The site on FliS, a flagellar export chaperone from Sphingomonadales, poses a mixed chemical problem: a binder must cover nonpolar side chains on helices while accommodating polar groups and loop backbone beside them. The binder here is a nanobody. All structures and outcomes come from computation, not experiment.

Target sequence: MSHYATTLGRNPEATYRQIDIAGRTGEADPHQLVALLYDELGRALRAVVAAIDSGNRAVKSDKATRAISILFALEAGLDFERGGSLSKTLAGLYRGARAKLIDASLGDDPGPFIEVATNMAQIAQAWAEVRQR

Starting nanobody: QLQLVESGGGLVQAGGSMRLSCAASGFILLAEVGWHRQAPGKQRELVAKIDLVNTDYDDSVKGRFTISRDNTKNTVYLQMNSLKVEDTAVYYCAAEVFRYTGSETYWGQGTQVTVSS

Structure prediction before any mutation:
Amino acid sequence: MSHYATTLGRNPEATYRQIDIAGRTGEADPHQLVALLYDELGRALRAVVAAIDSGNRAVKSDKATRAISILFALEAGLDFERGGSLSKTLAGLYRGARAKLIDASLGDDPGPFIEVATNMAQIAQAWAEVRQR
Amino acid sequence: QLQLVESGGGLVQAGGSMRLSCAASGFILLAEVGWHRQAPGKQRELVAKIDLVNTDYDDSVKGRFTISRDNTKNTVYLQMNSLKVEDTAVYYCAAEVFRYTGSETYWGQGTQVTVSS
């Protein structure tokens, strides 16, 4: 059974391209692509917090949707056959973060967005220290 | 390449305690780190493992052994309490490093733990 079927039938490469609107003109290094997603997630979450503070509901909605989409893309890119046991742990973390952001989008409490941004920044830092060979 | 060095093994009386350390040459946050043991004439078995959020233990050591991690020192510990003669083995540290669409496992050289009655 293919890994793609286990990740809810999504095409991870198409998802990454959909999110990376400022994309590179050549082939992206897989490590750099994941790093870009973590970076864009952090920016989107900070933008949500700023939008809440300024009362800008249109920007809040737009940036929250982007953050949720990035988390989905990160989950969809996991390889449970080759990515080791941490893939299951990360899938749970991405799924939990996405659920928290969806729930928090119903209100104006910036706390859940800040919490996810903090947790994901720690993961992003660790990813930057992983070297592809 | 990640290097793992185990330390803290030795001789201990049954009922005693011992703490093993696994020092990594690099970061271990995006790795699953496990302690394995191999007694004479037996196959290597997983004892305990730790990742970003989870710990898991073999049933034979639950309640007696605790795995923990210090990310500032890139070190994983195995605290072993209420030791039994059956715990006598060479203990190995292993790290499965996450590379998103792949993984790579690194092993230490092992440290002897001997529990005397």

Numbering is sequential along each chain, with no antibody scheme. Each design is made from and compared with the best so far, called the reference.

## Glycine at 99

What does R99G do in the binder's CDR3? It is expected to hurt greatly. R99 rests against target V130, whereas the glycine design has no reliably predicted placement. Losing that contact and loosening the loop may both contribute.

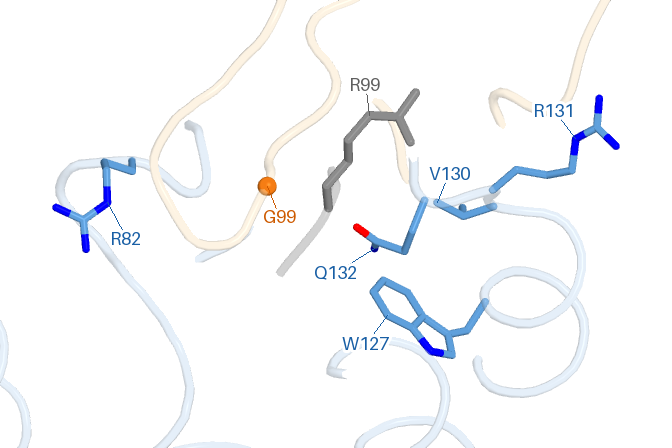
R99G is overlaid on the reference pose near target V130 and R131, with the old side chain gray, the new orange and target residues blue. The close-ups each come from a single predicted structure, whose polar contacts are dashed; the text follows the consensus of the predictions, so the two can differ.

## Histidine at 98

How does F98H, also in CDR3, fare? It is far inferior by the score. F98 nestles among target L78, L86, S87, L90 and W127, and with histidine the pose becomes uncertain. A smaller, polar ring probably suits this largely oily pocket poorly.

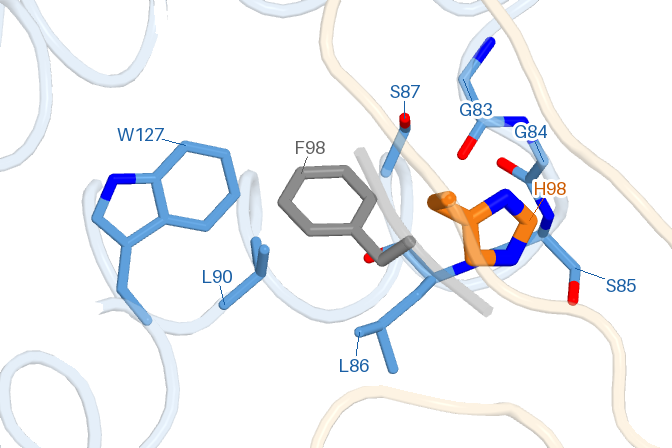
F98H is overlaid on the reference pose near target L86, L90 and W127.

## Positions 54 and 99

What if N54S in CDR2 accompanies R99G? The pair is expected to hurt badly. Binder N54 hydrogen-bonds to target T89 and R99 touches V130, but their replacements cannot be placed with confidence. R99G was already damaging alone, so the serine's effect is unknown.

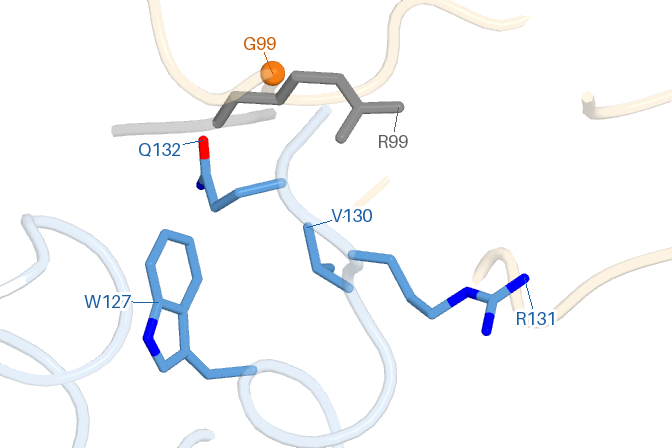
R99G is overlaid on the reference pose beside target W127 and V130.

## Serine at 102

What comes of G102S in CDR3? This design is far superior by the score and becomes the reference. Both glycine and serine only graze target R82 and G83, so contacts do not explain the gain. Serine allows fewer backbone shapes and may steady the loop.

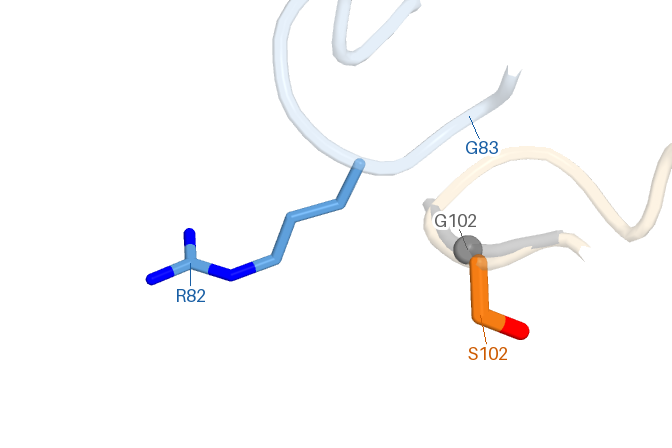
G102S is shown beside target R82 and G83.

## Positions 98 and 101

How do F98H and T101S perform together? They are expected to hurt severely. The pair replaces the phenyl ring in the pocket and trims binder T101, which lies against target D79. No dependable pose results, and F98H could account for that by itself.

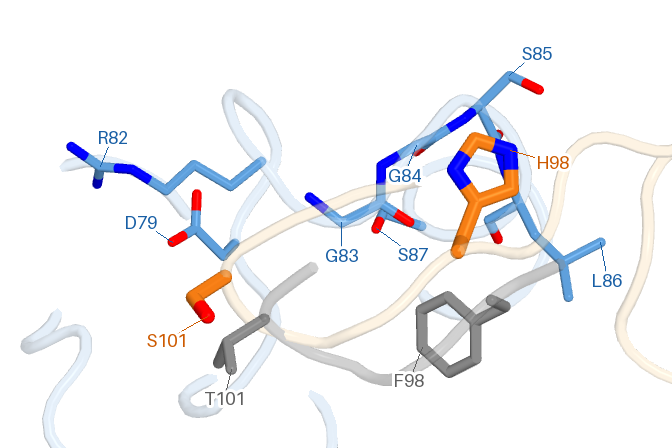
F98H and T101S are overlaid on the reference pose near target D79, L86 and S87.

## Alanine at 103

Does S103A in CDR3 matter? It is much inferior by the score. Binder S103 and target R82 share a backbone-to-backbone hydrogen bond. Alanine could make it too, so that contact does not explain why the pose becomes doubtful. Perhaps the hydroxyl helps shape the loop.

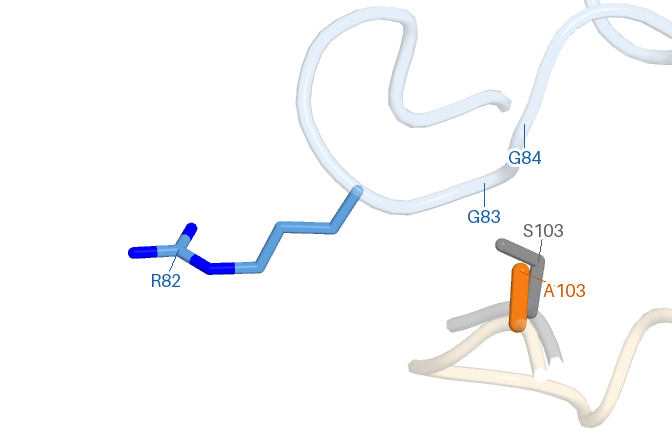
S103A is overlaid on the reference pose near target R82, G83 and G84.

## Positions 27 and 100

What follows from F27H in CDR1 with Y100L in CDR3? The design is superior by the score, and both changes join G102S in the reference. H27 keeps the contact with target E129 and adds A126.

Y100 touched target V34, L74, G77, L78 and W127, hydrogen-bonding to Y94 and the L74 backbone. L100 gives up those bonds and sits against nonpolar P30, V34, L78 and W127. Elsewhere, binder N54 loses its bond to target T89, and binder T101 its contact with D79. This comparison alone cannot divide the credit.

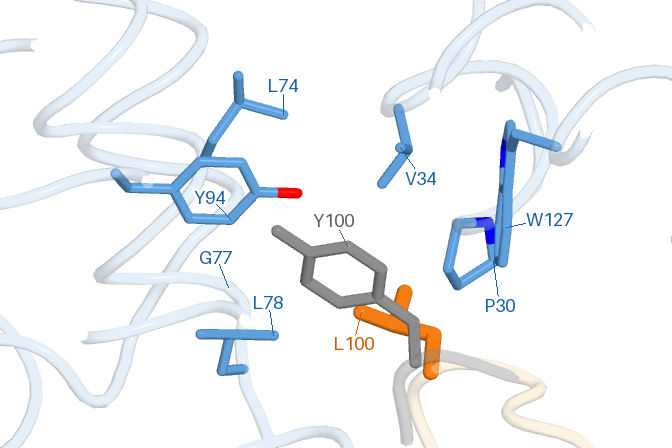
Y100L is shown among target P30, V34, L74, L78, Y94 and W127.

## Valine at 100

What is the effect of L100V? It is expected to hurt greatly. Leucine reaches target P30, V34, L78 and W127, while the valine design finds no convincing position. Valine is also nonpolar but may be too short to span this patch.

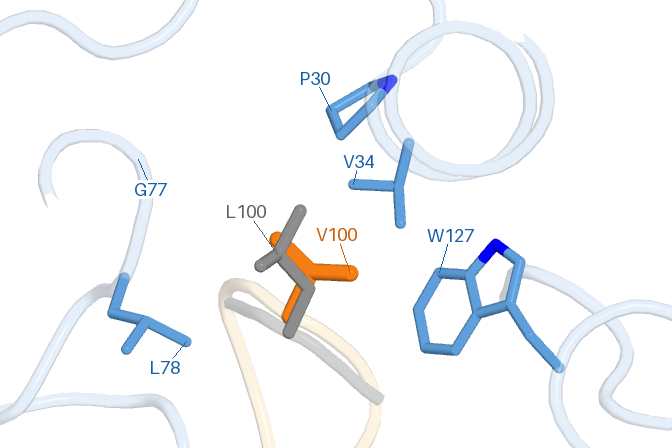
L100V is shown with target P30, V34, L78 and W127.

## Tyrosine at 100

How does L100Y compare, with H27 in place? It is inferior by the score, so leucine stays. Tyrosine recovers its hydrogen bonds to target Y94 and the L74 backbone, and binder T101 again meets target D79. This isolates an advantage for leucine, perhaps because its nonpolar fit is worth more than bonds from a hydroxyl that must shed water.

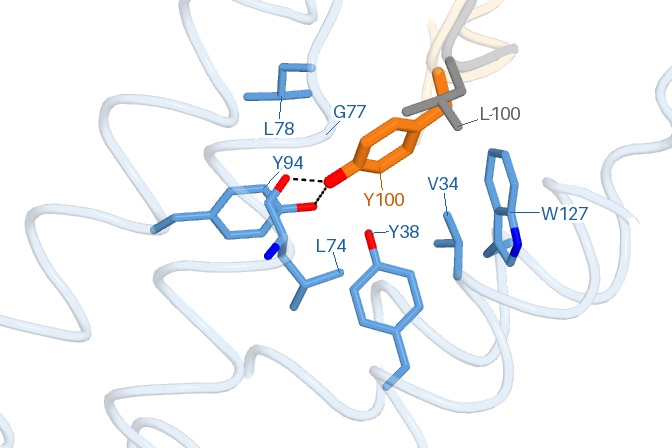
L100Y is shown with target V34, L74, L78, Y94 and W127.

## Positions 51 and 98

What about D51S in CDR2 with F98L? The result is far inferior by the score. Binder D51 contacts target L86 and T89 and hydrogen-bonds to the latter, while F98 occupies the neighboring pocket. The new pose is unreliable. Serine may fall short of T89, or leucine may underfill the pocket.

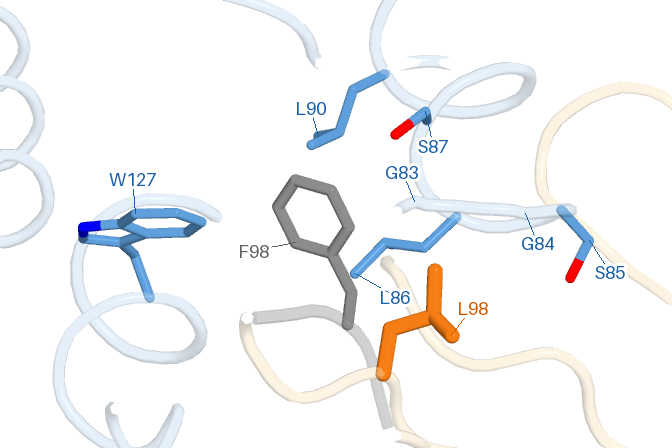
F98L is shown beside target L86, S87, L90 and W127.

## Positions 54 and 98

Where does N54Y with F98T lead? The combination is expected to hurt badly. Binder N54 now only brushes target T89, whereas F98 is well surrounded. The new contacts are uncertain, and small, polar threonine seems the likelier cause, although neither change is tested alone.

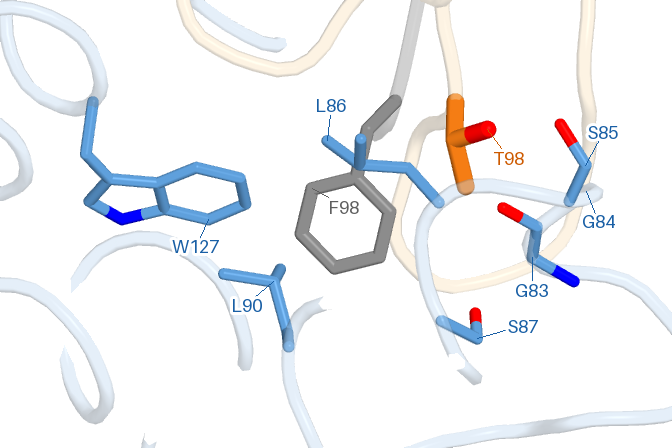
F98T is overlaid on the reference pose near target L86, L90 and W127.

## Positions 29 and 103

How does L29Y in CDR1 fare with S103K? This design is much inferior by the score. In the reference, L29 lies along target helix residues Q122, I123 and A126, and S103 bonds to the R82 backbone. The variant has no trustworthy placement. Tyrosine might crowd the helix, or lysine might be repelled by R82.

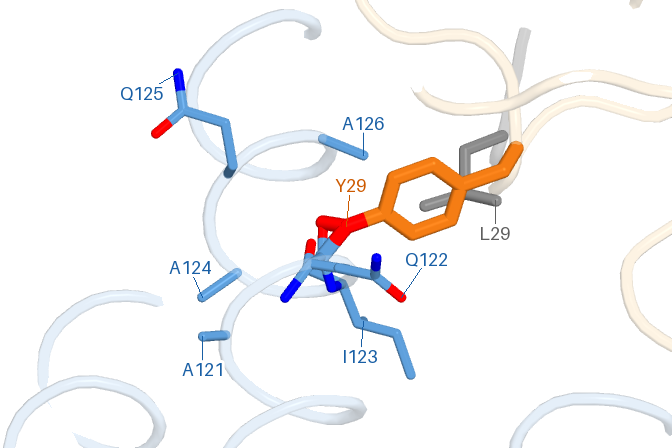
L29Y is shown along target Q122, I123 and A126.

## Isoleucine at 100

Does L100I make a difference? It is expected to hurt severely. Isoleucine matches leucine in size, yet the fit against target P30, V34, L78 and W127 is no longer predicted with confidence. Like valine, it branches next to the backbone, suggesting that shape matters beyond hydrophobicity.

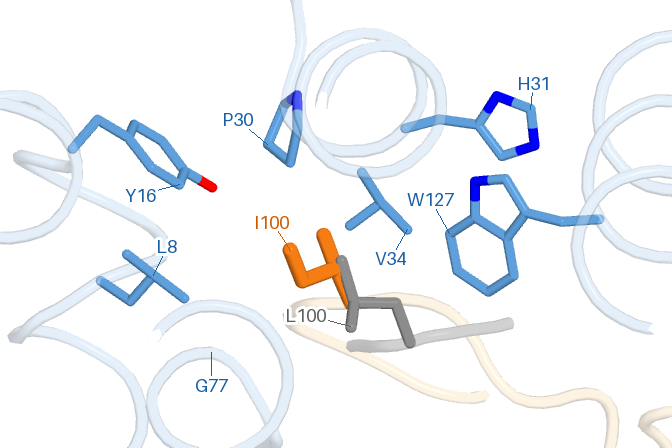
L100I is shown near target P30, H31, V34 and W127.

## Positions 30 and 100

What happens with L30P in CDR1 plus L100V? The pair is far inferior by the score. Binder L30 covers target L86, A126 and W127, and L100 also meets W127. Without these leucines the pose is unresolved. Proline may distort CDR1, but L100V was already costly alone.

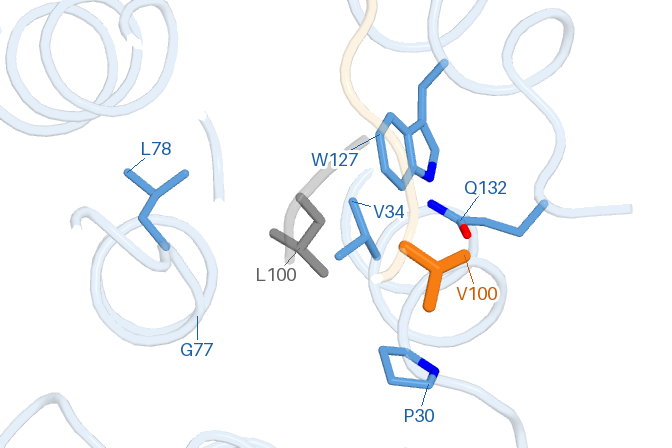
L100V is overlaid on the reference pose near target P30, V34 and W127.

## Positions 51 and 99

What do D51N and R99Y do together? They are expected to hurt greatly. In this reference, R99 hydrogen-bonds to the backbone of target R131 and, through its own backbone, to Q132, while D51 bonds to T89. The new contacts cannot be assigned reliably. Both changes remove a charge, and either could upset these bonds.

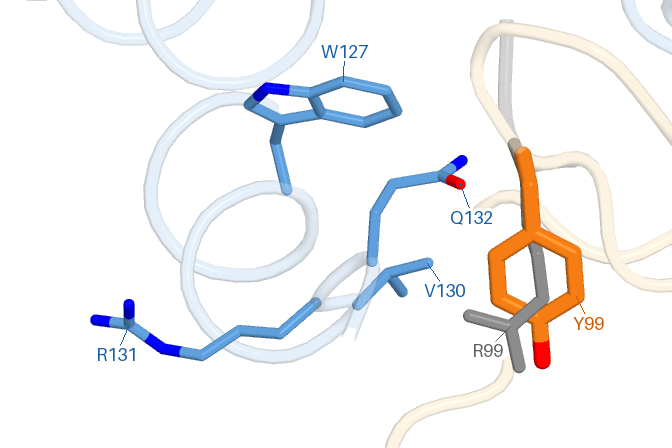
R99Y is overlaid on the reference pose beside target V130, R131 and Q132.

## Tyrosine at 98

How does F98Y turn out? It is far inferior by the score. It adds only a hydroxyl to the ring lodged among target L78, L86, S87, L90 and W127, yet leaves the pose in doubt. The pocket may lack room or a polar partner for that group.

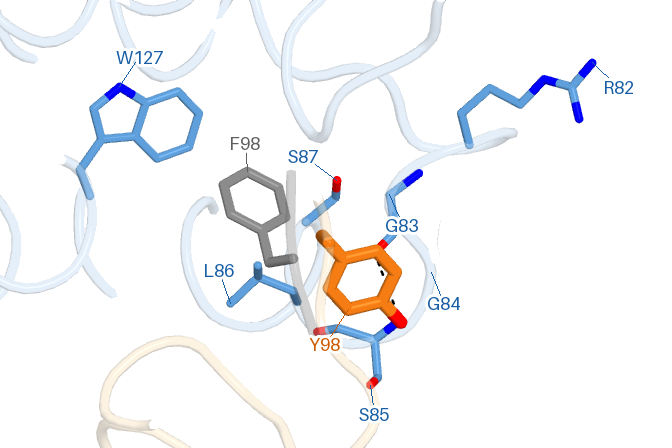
F98Y is shown beside target L86, S87 and W127.

## What FliS wants from a binder

The best design carries F27H, Y100L and G102S. It is far superior to the start by the score, and its interface is confidently predicted.

Final nanobody: QLQLVESGGGLVQAGGSMRLSCAASGHILLAEVGWHRQAPGKQRELVAKIDLVNTDYDDSVKGRFTISRDNTKNTVYLQMNSLKVEDTAVYYCAAEVFRLTSSETYWGQGTQVTVSS

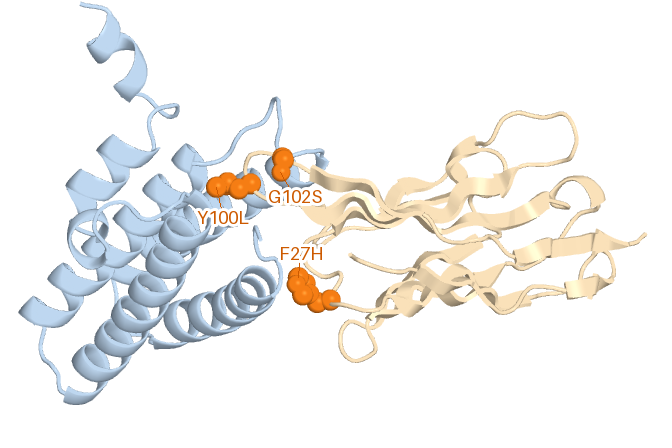
The final complex shows the target in pale blue, the binder in pale orange and the side chains that differ from the start as orange spheres.

The predictions favor a nonpolar core of specific shape around target L78 and W127, with phenylalanine at binder position 98 and leucine at 100. Binder L29, L30, L52 and V53 extend the cover over the helices, though their individual worth is untested, as is that of H27.

Around this core, the favored design keeps polar links from binder E32 and E96 to target S85, from D51 to T89, and from R99 to R131 and Q132. Serine is preferred over glycine at 102 and over alanine at 103, possibly for loop shape.

The changes predicted to weaken binding, and so to avoid, are polar rings at 98, glycine at 99, alanine at 103, and valine, isoleucine or, less severely, tyrosine at 100.